# Shaping a nanobody against an anti-sigma factor antagonist

The starting design was a nanobody (VHH) whose three binding loops rested against the strands and a helix of its target, an anti-sigma factor antagonist from Planctomycetota.

Target sequence: MQKRRVKMAGLKIRMKKLGDGAVLLVVSGYLDAHTFEEMEKVMERLFDANIYKIIVDMSQLSYISSAGAGVFISKVGQATENGGNIVFLRPSEPVMEVFDLLGLTQIFPIVYSEKEALAQFGLAP

Starting nanobody: QLQLVESGGGLVQAGGSMRLSCAASRNDNIIGTGWHRQAPGKQRELVAKIGIVNIYYADSVKGRFTISRDNTKNTVYLQMNSLKVEDTAVYYCAAEDLLSPDTYWGQGTQVTVSS

This is the structural model for those sequences.
């Protein structure tokens, strides 16, 4: 009798197009040592498609670890070198505590409205 | 599952015009949609592709074909003008999804250009 693996907690990512080569990634669930590779592959596919203007909507993200945050740290250089950036939208207070601890607030724009996020790329609402 | 349905093919005289449509079952997560064609006995070739940033056309169709997208209808169009007998082929819609390494293909639609 095979043991059924529970797959209820994880990472979900959905992309929306914003115009002018920018995208919104809506992330939900857990971005940690068990899920960070999914985010890494998504970022790599965006770069392969020449998409470098990325807003990461974290309003539904329950948890981030150092491994999860590391994906963005490892990828931001390529985005900025190609005229883009990675912008964080609406991280929760627990996620912000991790960002503060790891110094991400010194690296990434962090905003709390879609208008502010679009403005990072010169886009109007 | 992403499903693609082509339409708009048929018979047309050389010099004529035709528009192909590719309706997708969803629009989120799609990073690129394109048209490929395959003439009898030939390899399938990329004709045009519309991404989020870039549009591509094969040299053989530049200036004659235009790819466009209507996100409200989840549909990509290929407007084909100044058609030549050499454009005769089955035209396939293909889409790339952000979350999958695989390319999704439609069933194809026949375009026949008569002299």
């Amino acid at each position: 009798m095979q043991k059924r693996r529970v797959k209820m907690a994880g990472l979900k990512i959905r992309m929306k197009k914003l115009g002018d080569g920018a995208v919104l990634l809506v992330v939900s669930g857990y971005l940690d040592a068990h899920t960070f590779e999914e985010m890494e592959k998504v970022m790599e596919r965006l770069f392969d498609a020449n998409i470098y203007k990325i807003i990461v909507d974290m309003s539904q993200l329950s948890y981030i670890s150092s491994a999860g945050a590391g994906v963005f740290i490892s990828k931001v250089g390529q985005a900025t070198e190609n005229g883009g950036n990675i912008v964080f939208l609406r991280p929760s207070e627990p996620v912000m505590e991790v960002f503060d601890l790891l110094g991400l607030t010194q690296i990434f724009p962090i905003v709390y409205s879609e208008k502010e996020a679009l403005a990072q790329f010169g886009l109007a609402p | 599952q992403l499903q693609l349905v082509e339409s708009g093919g048929g018979l047309v005289q050389a010099g004529g015009s035709m528009r192909l449509s590719c309706a997708a079952s969803r629009n989120d997560n799609i990073i690129g949609t394109g048209w490929h064609r395959q003439a009898p006995g030939k390899q399938r070739e990329l004709v045009a592709k519309i991404g989020i940033v870039n549009i591509y056309y094969a040299d053989s169709v530049k200036g004659r074909f235009t790819i466009s997208r209507d996100n409200t209808k989840n549909t990509v169009y290929l407007q084909m003008n100044s058609l030549k007998v050499e454009d005769t082929a089955v035209y396939y819609c293909a889409a790339e999804d952000l979350l999958s390494p695989d390319t999704y293909w439609g069933q194809g639609t026949q375009v026949t250009v008569s002299s």

Every structure and change in binding described here was predicted, not measured. Residues are numbered sequentially along each chain, without an antibody numbering scheme.

In the binder's CDR1, N29 hydrogen-bonded to the backbone of target M15, while I31 leaned on the same residue. Binder N27 and the I30 backbone hydrogen-bonded to target K17, and binder D28 lay against target R14. In CDR2, I52 nestled among target M15, K17, G21, V23 and I51. In CDR3, L98 met target M15, V42 and L46, and the backbones of binder L98 and L99 bonded to target R45.

Each variant was built on, and compared with, the best design so far, called the parent sequence.

## 1. V53K

For V53K, the predicted consequence was weaker binding. Valine in the binder's CDR2 had rested against target G21 and I51, whereas lysine only grazed target N50 and I51. Losing that small nonpolar contact may explain the cost, and valine stayed.

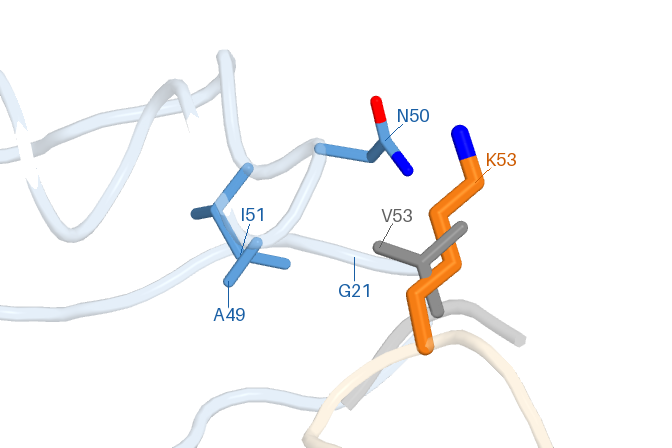
V53K near target G21, A49, N50 and I51, with the old side chain gray, the new one orange and target residues blue. Only one of the repeated predictions is pictured each time, with dashes for its possible hydrogen bonds; the text counts only contacts that most of the models share.

## 2. S100R

S100R deserved a look because it improved predicted binding, and it was carried forward. Like serine, arginine only brushed target R45, so the local contacts did not explain the gain. Elsewhere, binder N27 added a backbone hydrogen bond with target K17, and the binder's framework R69 no longer sat near that like charge.

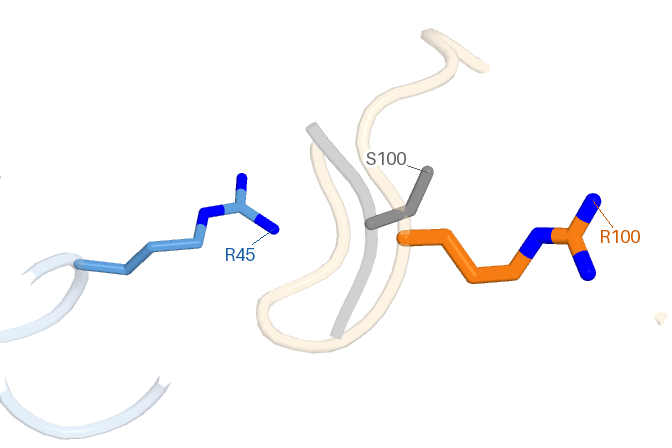
S100R beside target R45.

## 3. N27F+D28Y+I52N

The N27F+D28Y+I52N variant was one to drop, with far worse predicted binding and no reliable placement on the target. In the parent sequence, N27 hydrogen-bonded to target K17, D28 formed a salt bridge with target R14, and I52 filled a largely nonpolar patch. Each substitution removed the matching chemistry, so none could be blamed alone.

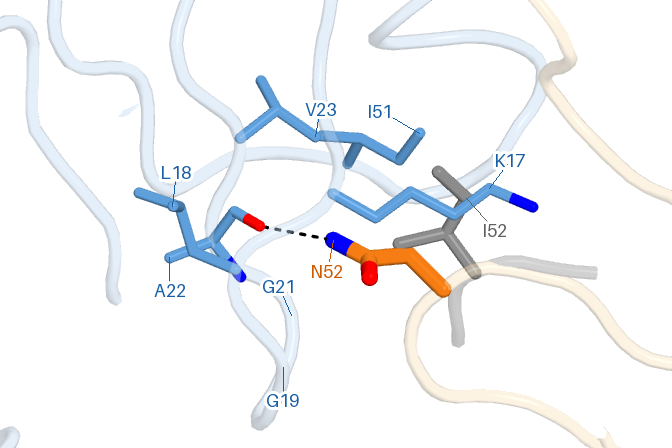
I52N among target K17, G21, V23 and I51.

## 4. V53I

When V53I was modeled, the complex was greatly destabilized, and the variant was set aside. Valine now touched target I51, and isoleucine reached target G21 as well, but binder I52 lost its own contact with G21. The extra methyl group may have crowded that neighbor, though the contacts hardly explained so large a loss.

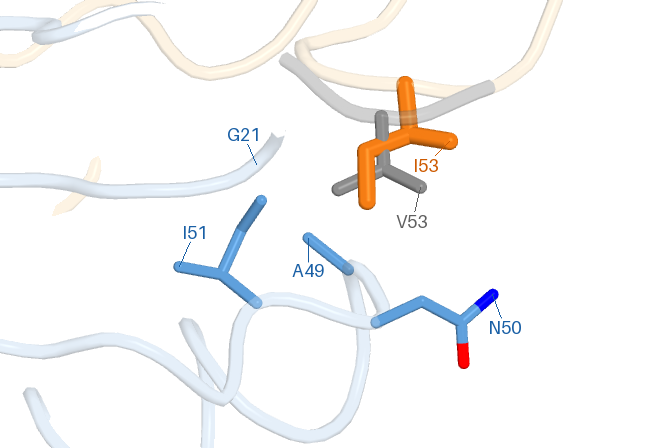
V53I beside target G21, A49, N50 and I51.

## 5. D97Y

With D97Y, predicted affinity fell, so aspartate stayed. It had only skimmed target R45, whereas tyrosine made a backbone hydrogen bond there. Binder I31 traded target M15 for R45 and A49, and binder L99 traded target I13 for V42. This shift from strand toward helix perhaps cost more than the new bond returned.

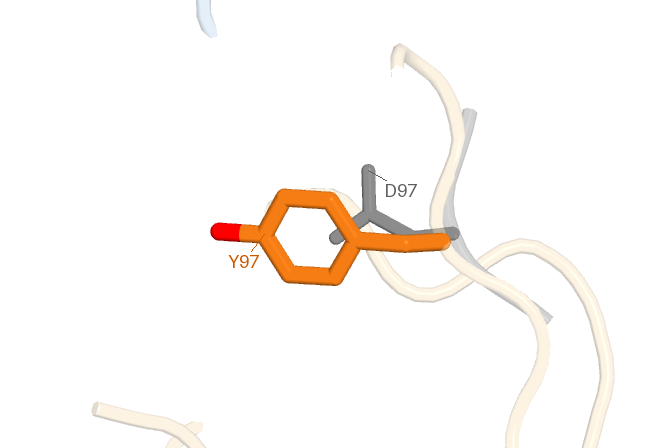
D97Y, with no target residue close enough to be drawn.

## 6. L98I

For L98I, the computed result was stronger binding, and isoleucine entered the parent sequence. It kept leucine's contacts with target M15 and L46 and the backbone bond to target R45, but leaned on R45 in place of V42. Branching nearer the backbone may have fitted better here, although binder I52 and V53 lost their packing against target V23 and I51, respectively.

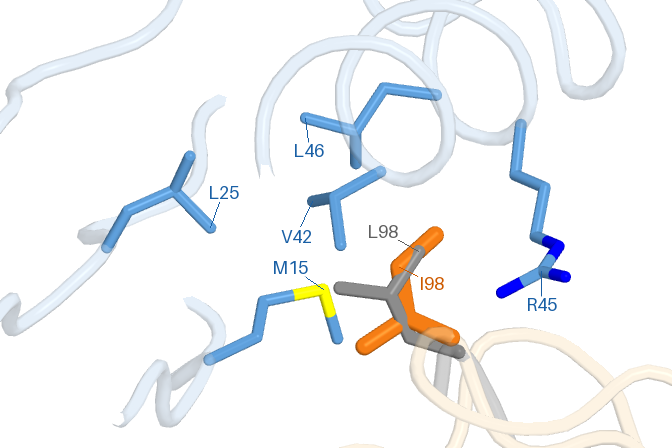
L98I among target M15, V42, R45 and L46.

## 7. N29K

N29K merited attention because it severely impaired predicted binding, leaving no dependable model of the complex. Asparagine had lain against target R14 and bonded to the target M15 backbone through both its own backbone and its side chain. Lysine probably could not reproduce the short amide's geometry, and it was rejected.

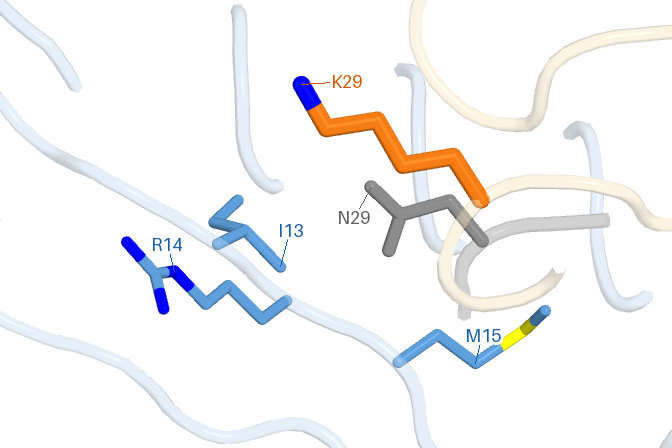
N29K beside target I13, R14 and M15.

## 8. N29W

The N29W variant was discarded, as it was predicted to bind far worse and could not be placed with confidence. Tryptophan put a bulky ring where the amide had bonded to target M15. Two such different replacements faring badly suggested a specific need for asparagine's size and hydrogen bonding.

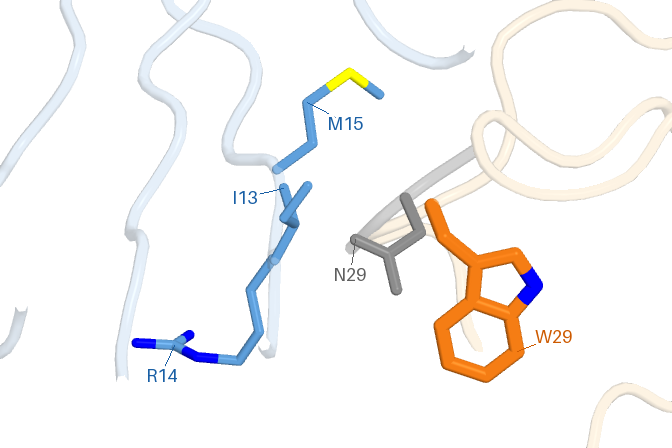
N29W beside target I13, R14 and M15.

## 9. I30P

Modeling I30P gave a much less stable complex of uncertain arrangement, so isoleucine remained. The binder's backbone here had hydrogen-bonded to target K17. Proline lacks a backbone NH and restricts how a loop bends, and either property could have disrupted CDR1.

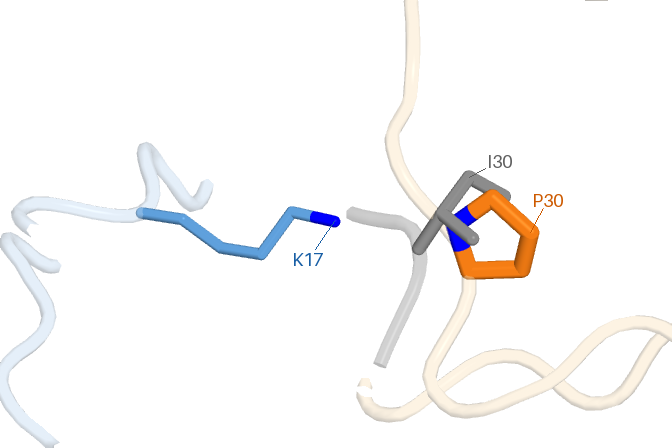
I30P next to target K17.

## 10. N27Q+I31R+L99W

With N27Q+I31R+L99W, expected affinity fell steeply, and no trustworthy pose emerged. Binder N27 had bonded to target K17, binder I31 had touched target M15, and binder L99 had met target I13 and R45. A charge beside methionine or the added bulk might have been responsible, but the effects could not be separated. None was kept.

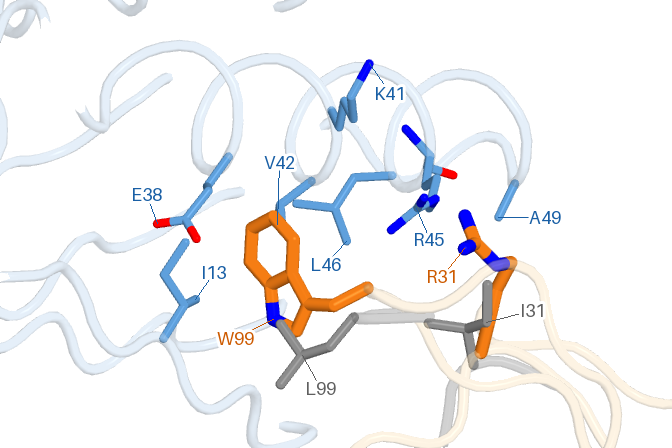
L99W and I31R laid onto the parent sequence's pose, near target I13, V42, R45, L46 and A49.

## 11. V53P+I98F

For V53P+I98F, the predicted consequence was much weaker binding, without a credible docking position. Binder V53 had been only loosely in contact, while I98 fitted against target M15, R45 and L46. Proline may have distorted CDR2, or phenylalanine may have overfilled its site. The pair was dropped.

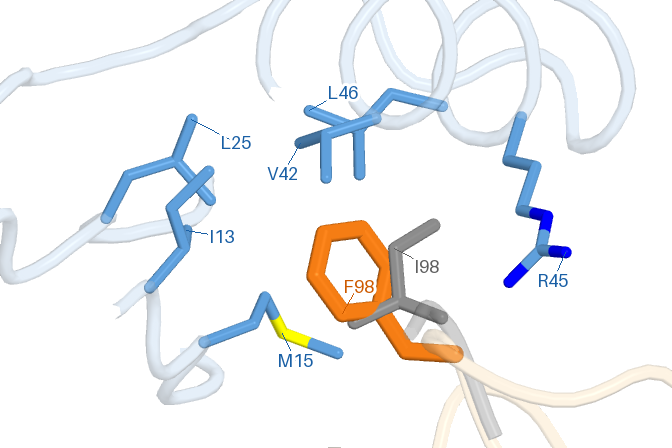
I98F among target M15, V42, R45 and L46.

## 12. D28W

D28W was worth examining because it sharply reduced predicted binding, leaving the binder's placement unresolved. Aspartate had both lain against target R14 and paired with its positive charge. Tryptophan could not form that salt bridge, a likely reason for the loss, and aspartate stayed.

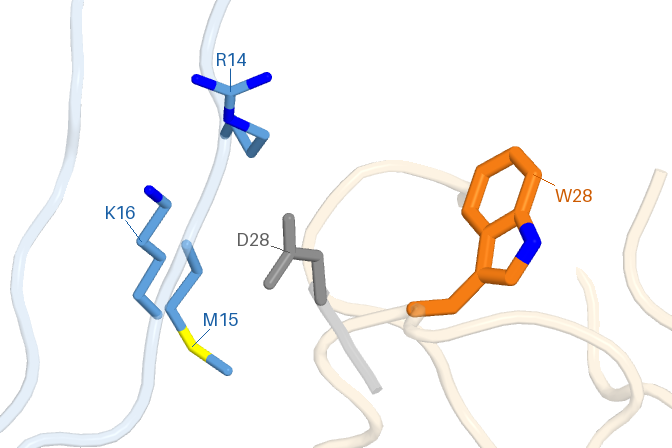
D28W laid onto the parent sequence's pose, beside target R14, M15 and K16.

## 13. I31L+R100D

The I31L+R100D variant was a keeper, predicted to bind better, and became the parent sequence. Leucine preserved the contact with target M15, and aspartate, like arginine, only grazed target R45. Binder I52 regained target V23 and binder I98 gained target V42, while binder L99 lost target I13. Better nonpolar packing may have helped, but neither substitution could be credited alone.

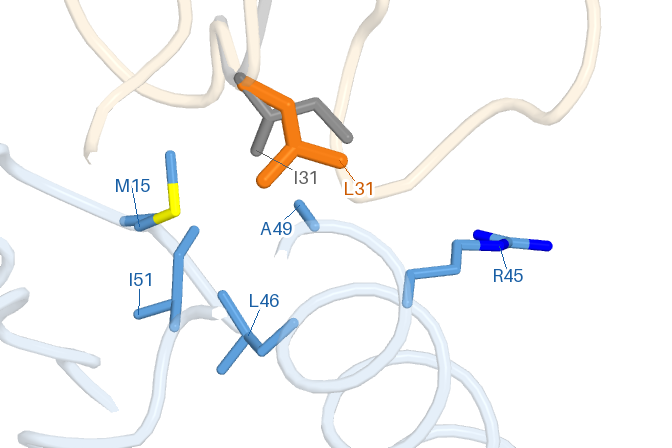
I31L among target M15, R45, L46, A49 and I51.

## 14. I98L

When I98L was modeled, the complex was about as stable as before, so isoleucine was retained. Leucine kept the contacts with target M15, V42 and L46 and the backbone bond to R45, but stopped packing against R45. Binder V53 picked up target N50. Isoleucine's earlier advantage apparently depended on the surrounding sequence.

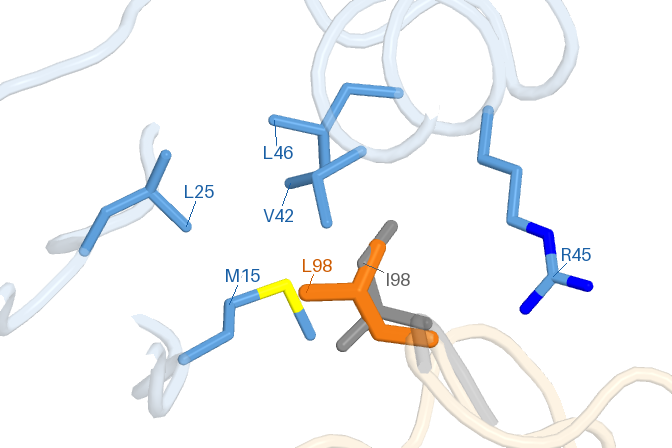
I98L among target M15, V42, R45 and L46.

## 15. G32A+T33I+L99T

With G32A+T33I+L99T, predicted affinity stayed roughly where it was, and the parent sequence stood. Binder positions 32 and 33 had no consistent target contact before or after. Binder positions 99 and 27 lost backbone bonds to target R45 and K17, respectively, and binder I52 lost target G21 and V23. The contacts did not reveal why these losses were tolerated.

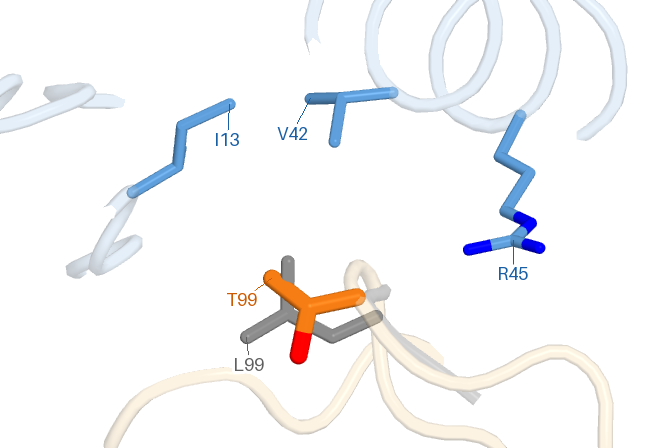
L99T near target I13, V42 and R45.

## 16. L31W

For L31W, the computed result was far weaker binding, with no convincing bound arrangement. Isoleucine and leucine had both rested against target M15, so tryptophan was probably too large for the space between the target's strand and helix. Leucine stayed.

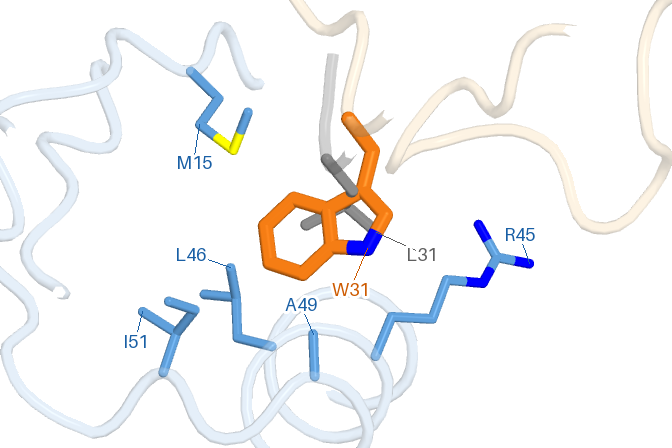
L31W among target M15, R45, L46, A49 and I51.

## 17. N27E+D100R+T103P

N27E+D100R+T103P deserved a look because it strengthened predicted binding, and all three were kept. Binder R100 made a backbone hydrogen bond to target R45, which aspartate had only brushed, while binder L99 lost its own. Binder L31 and V53 gained packing against target R45 and N50, respectively.

Against that, binder positions 27 and 30 lost their hydrogen bonds to target K17, binder R69 approached that like charge again, and binder I52 lost target V23. Binder position 103 still made no steady contact, though proline may have stiffened CDR3. These mixed changes did not identify the source of the gain.

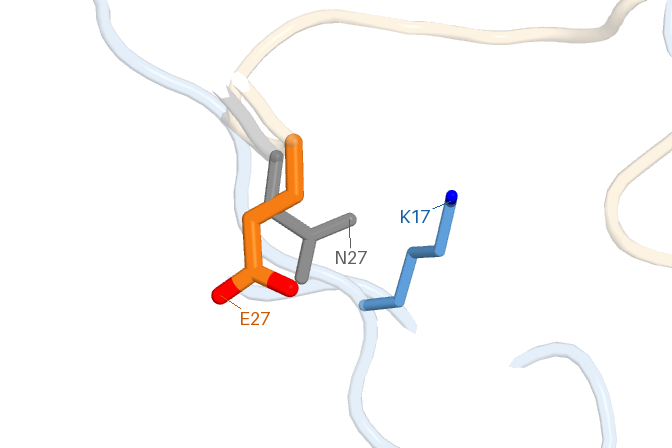
N27E next to target K17.

## The resulting design

The best design overall was variant 17, carrying N27E+I31L+L98I+S100R+T103P relative to the start. It was predicted to bind far better than the starting nanobody, with a confidently modeled interface.

Final sequence: QLQLVESGGGLVQAGGSMRLSCAASREDNILGTGWHRQAPGKQRELVAKIGIVNIYYADSVKGRFTISRDNTKNTVYLQMNSLKVEDTAVYYCAAEDILRPDPYWGQGTQVTVSS

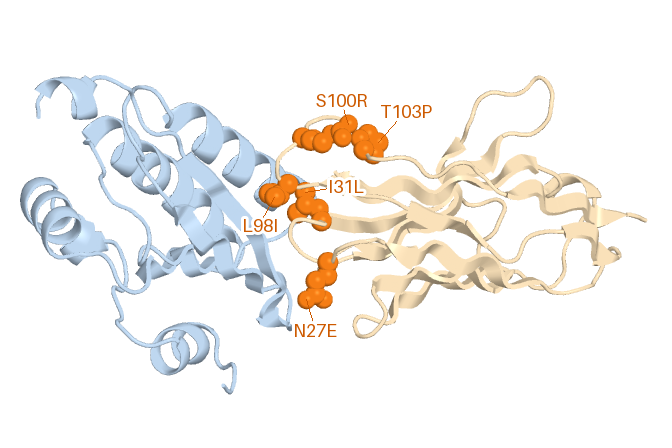
The whole final complex, with the target pale blue, the binder pale orange and side chains that differ from the start as orange spheres.

## What this target wants from a binder

The predictions favored short polar side chains along the target's strand: binder D28 to pair with target R14, and binder N29 to bond to the target M15 backbone. Beside them, they favored medium-sized aliphatic residues surrounding the M15 side chain: leucine or isoleucine at binder positions 31 and 98, reaching the target's helix, and isoleucine at 52, although that position was never varied alone.

Valine was preferred at binder position 53. Arginine beat serine at binder position 100, but aspartate there also appeared in an improved variant, so no firm charge rule emerged. Binder positions 27 and 99 tolerated some change in combinations.

The predictions argued against tryptophan at binder positions 28, 29 and 31, lysine at 29 and 53, isoleucine at 53, proline at 30 and tyrosine at 97. On this surface, a close fit appeared to matter more than added bulk.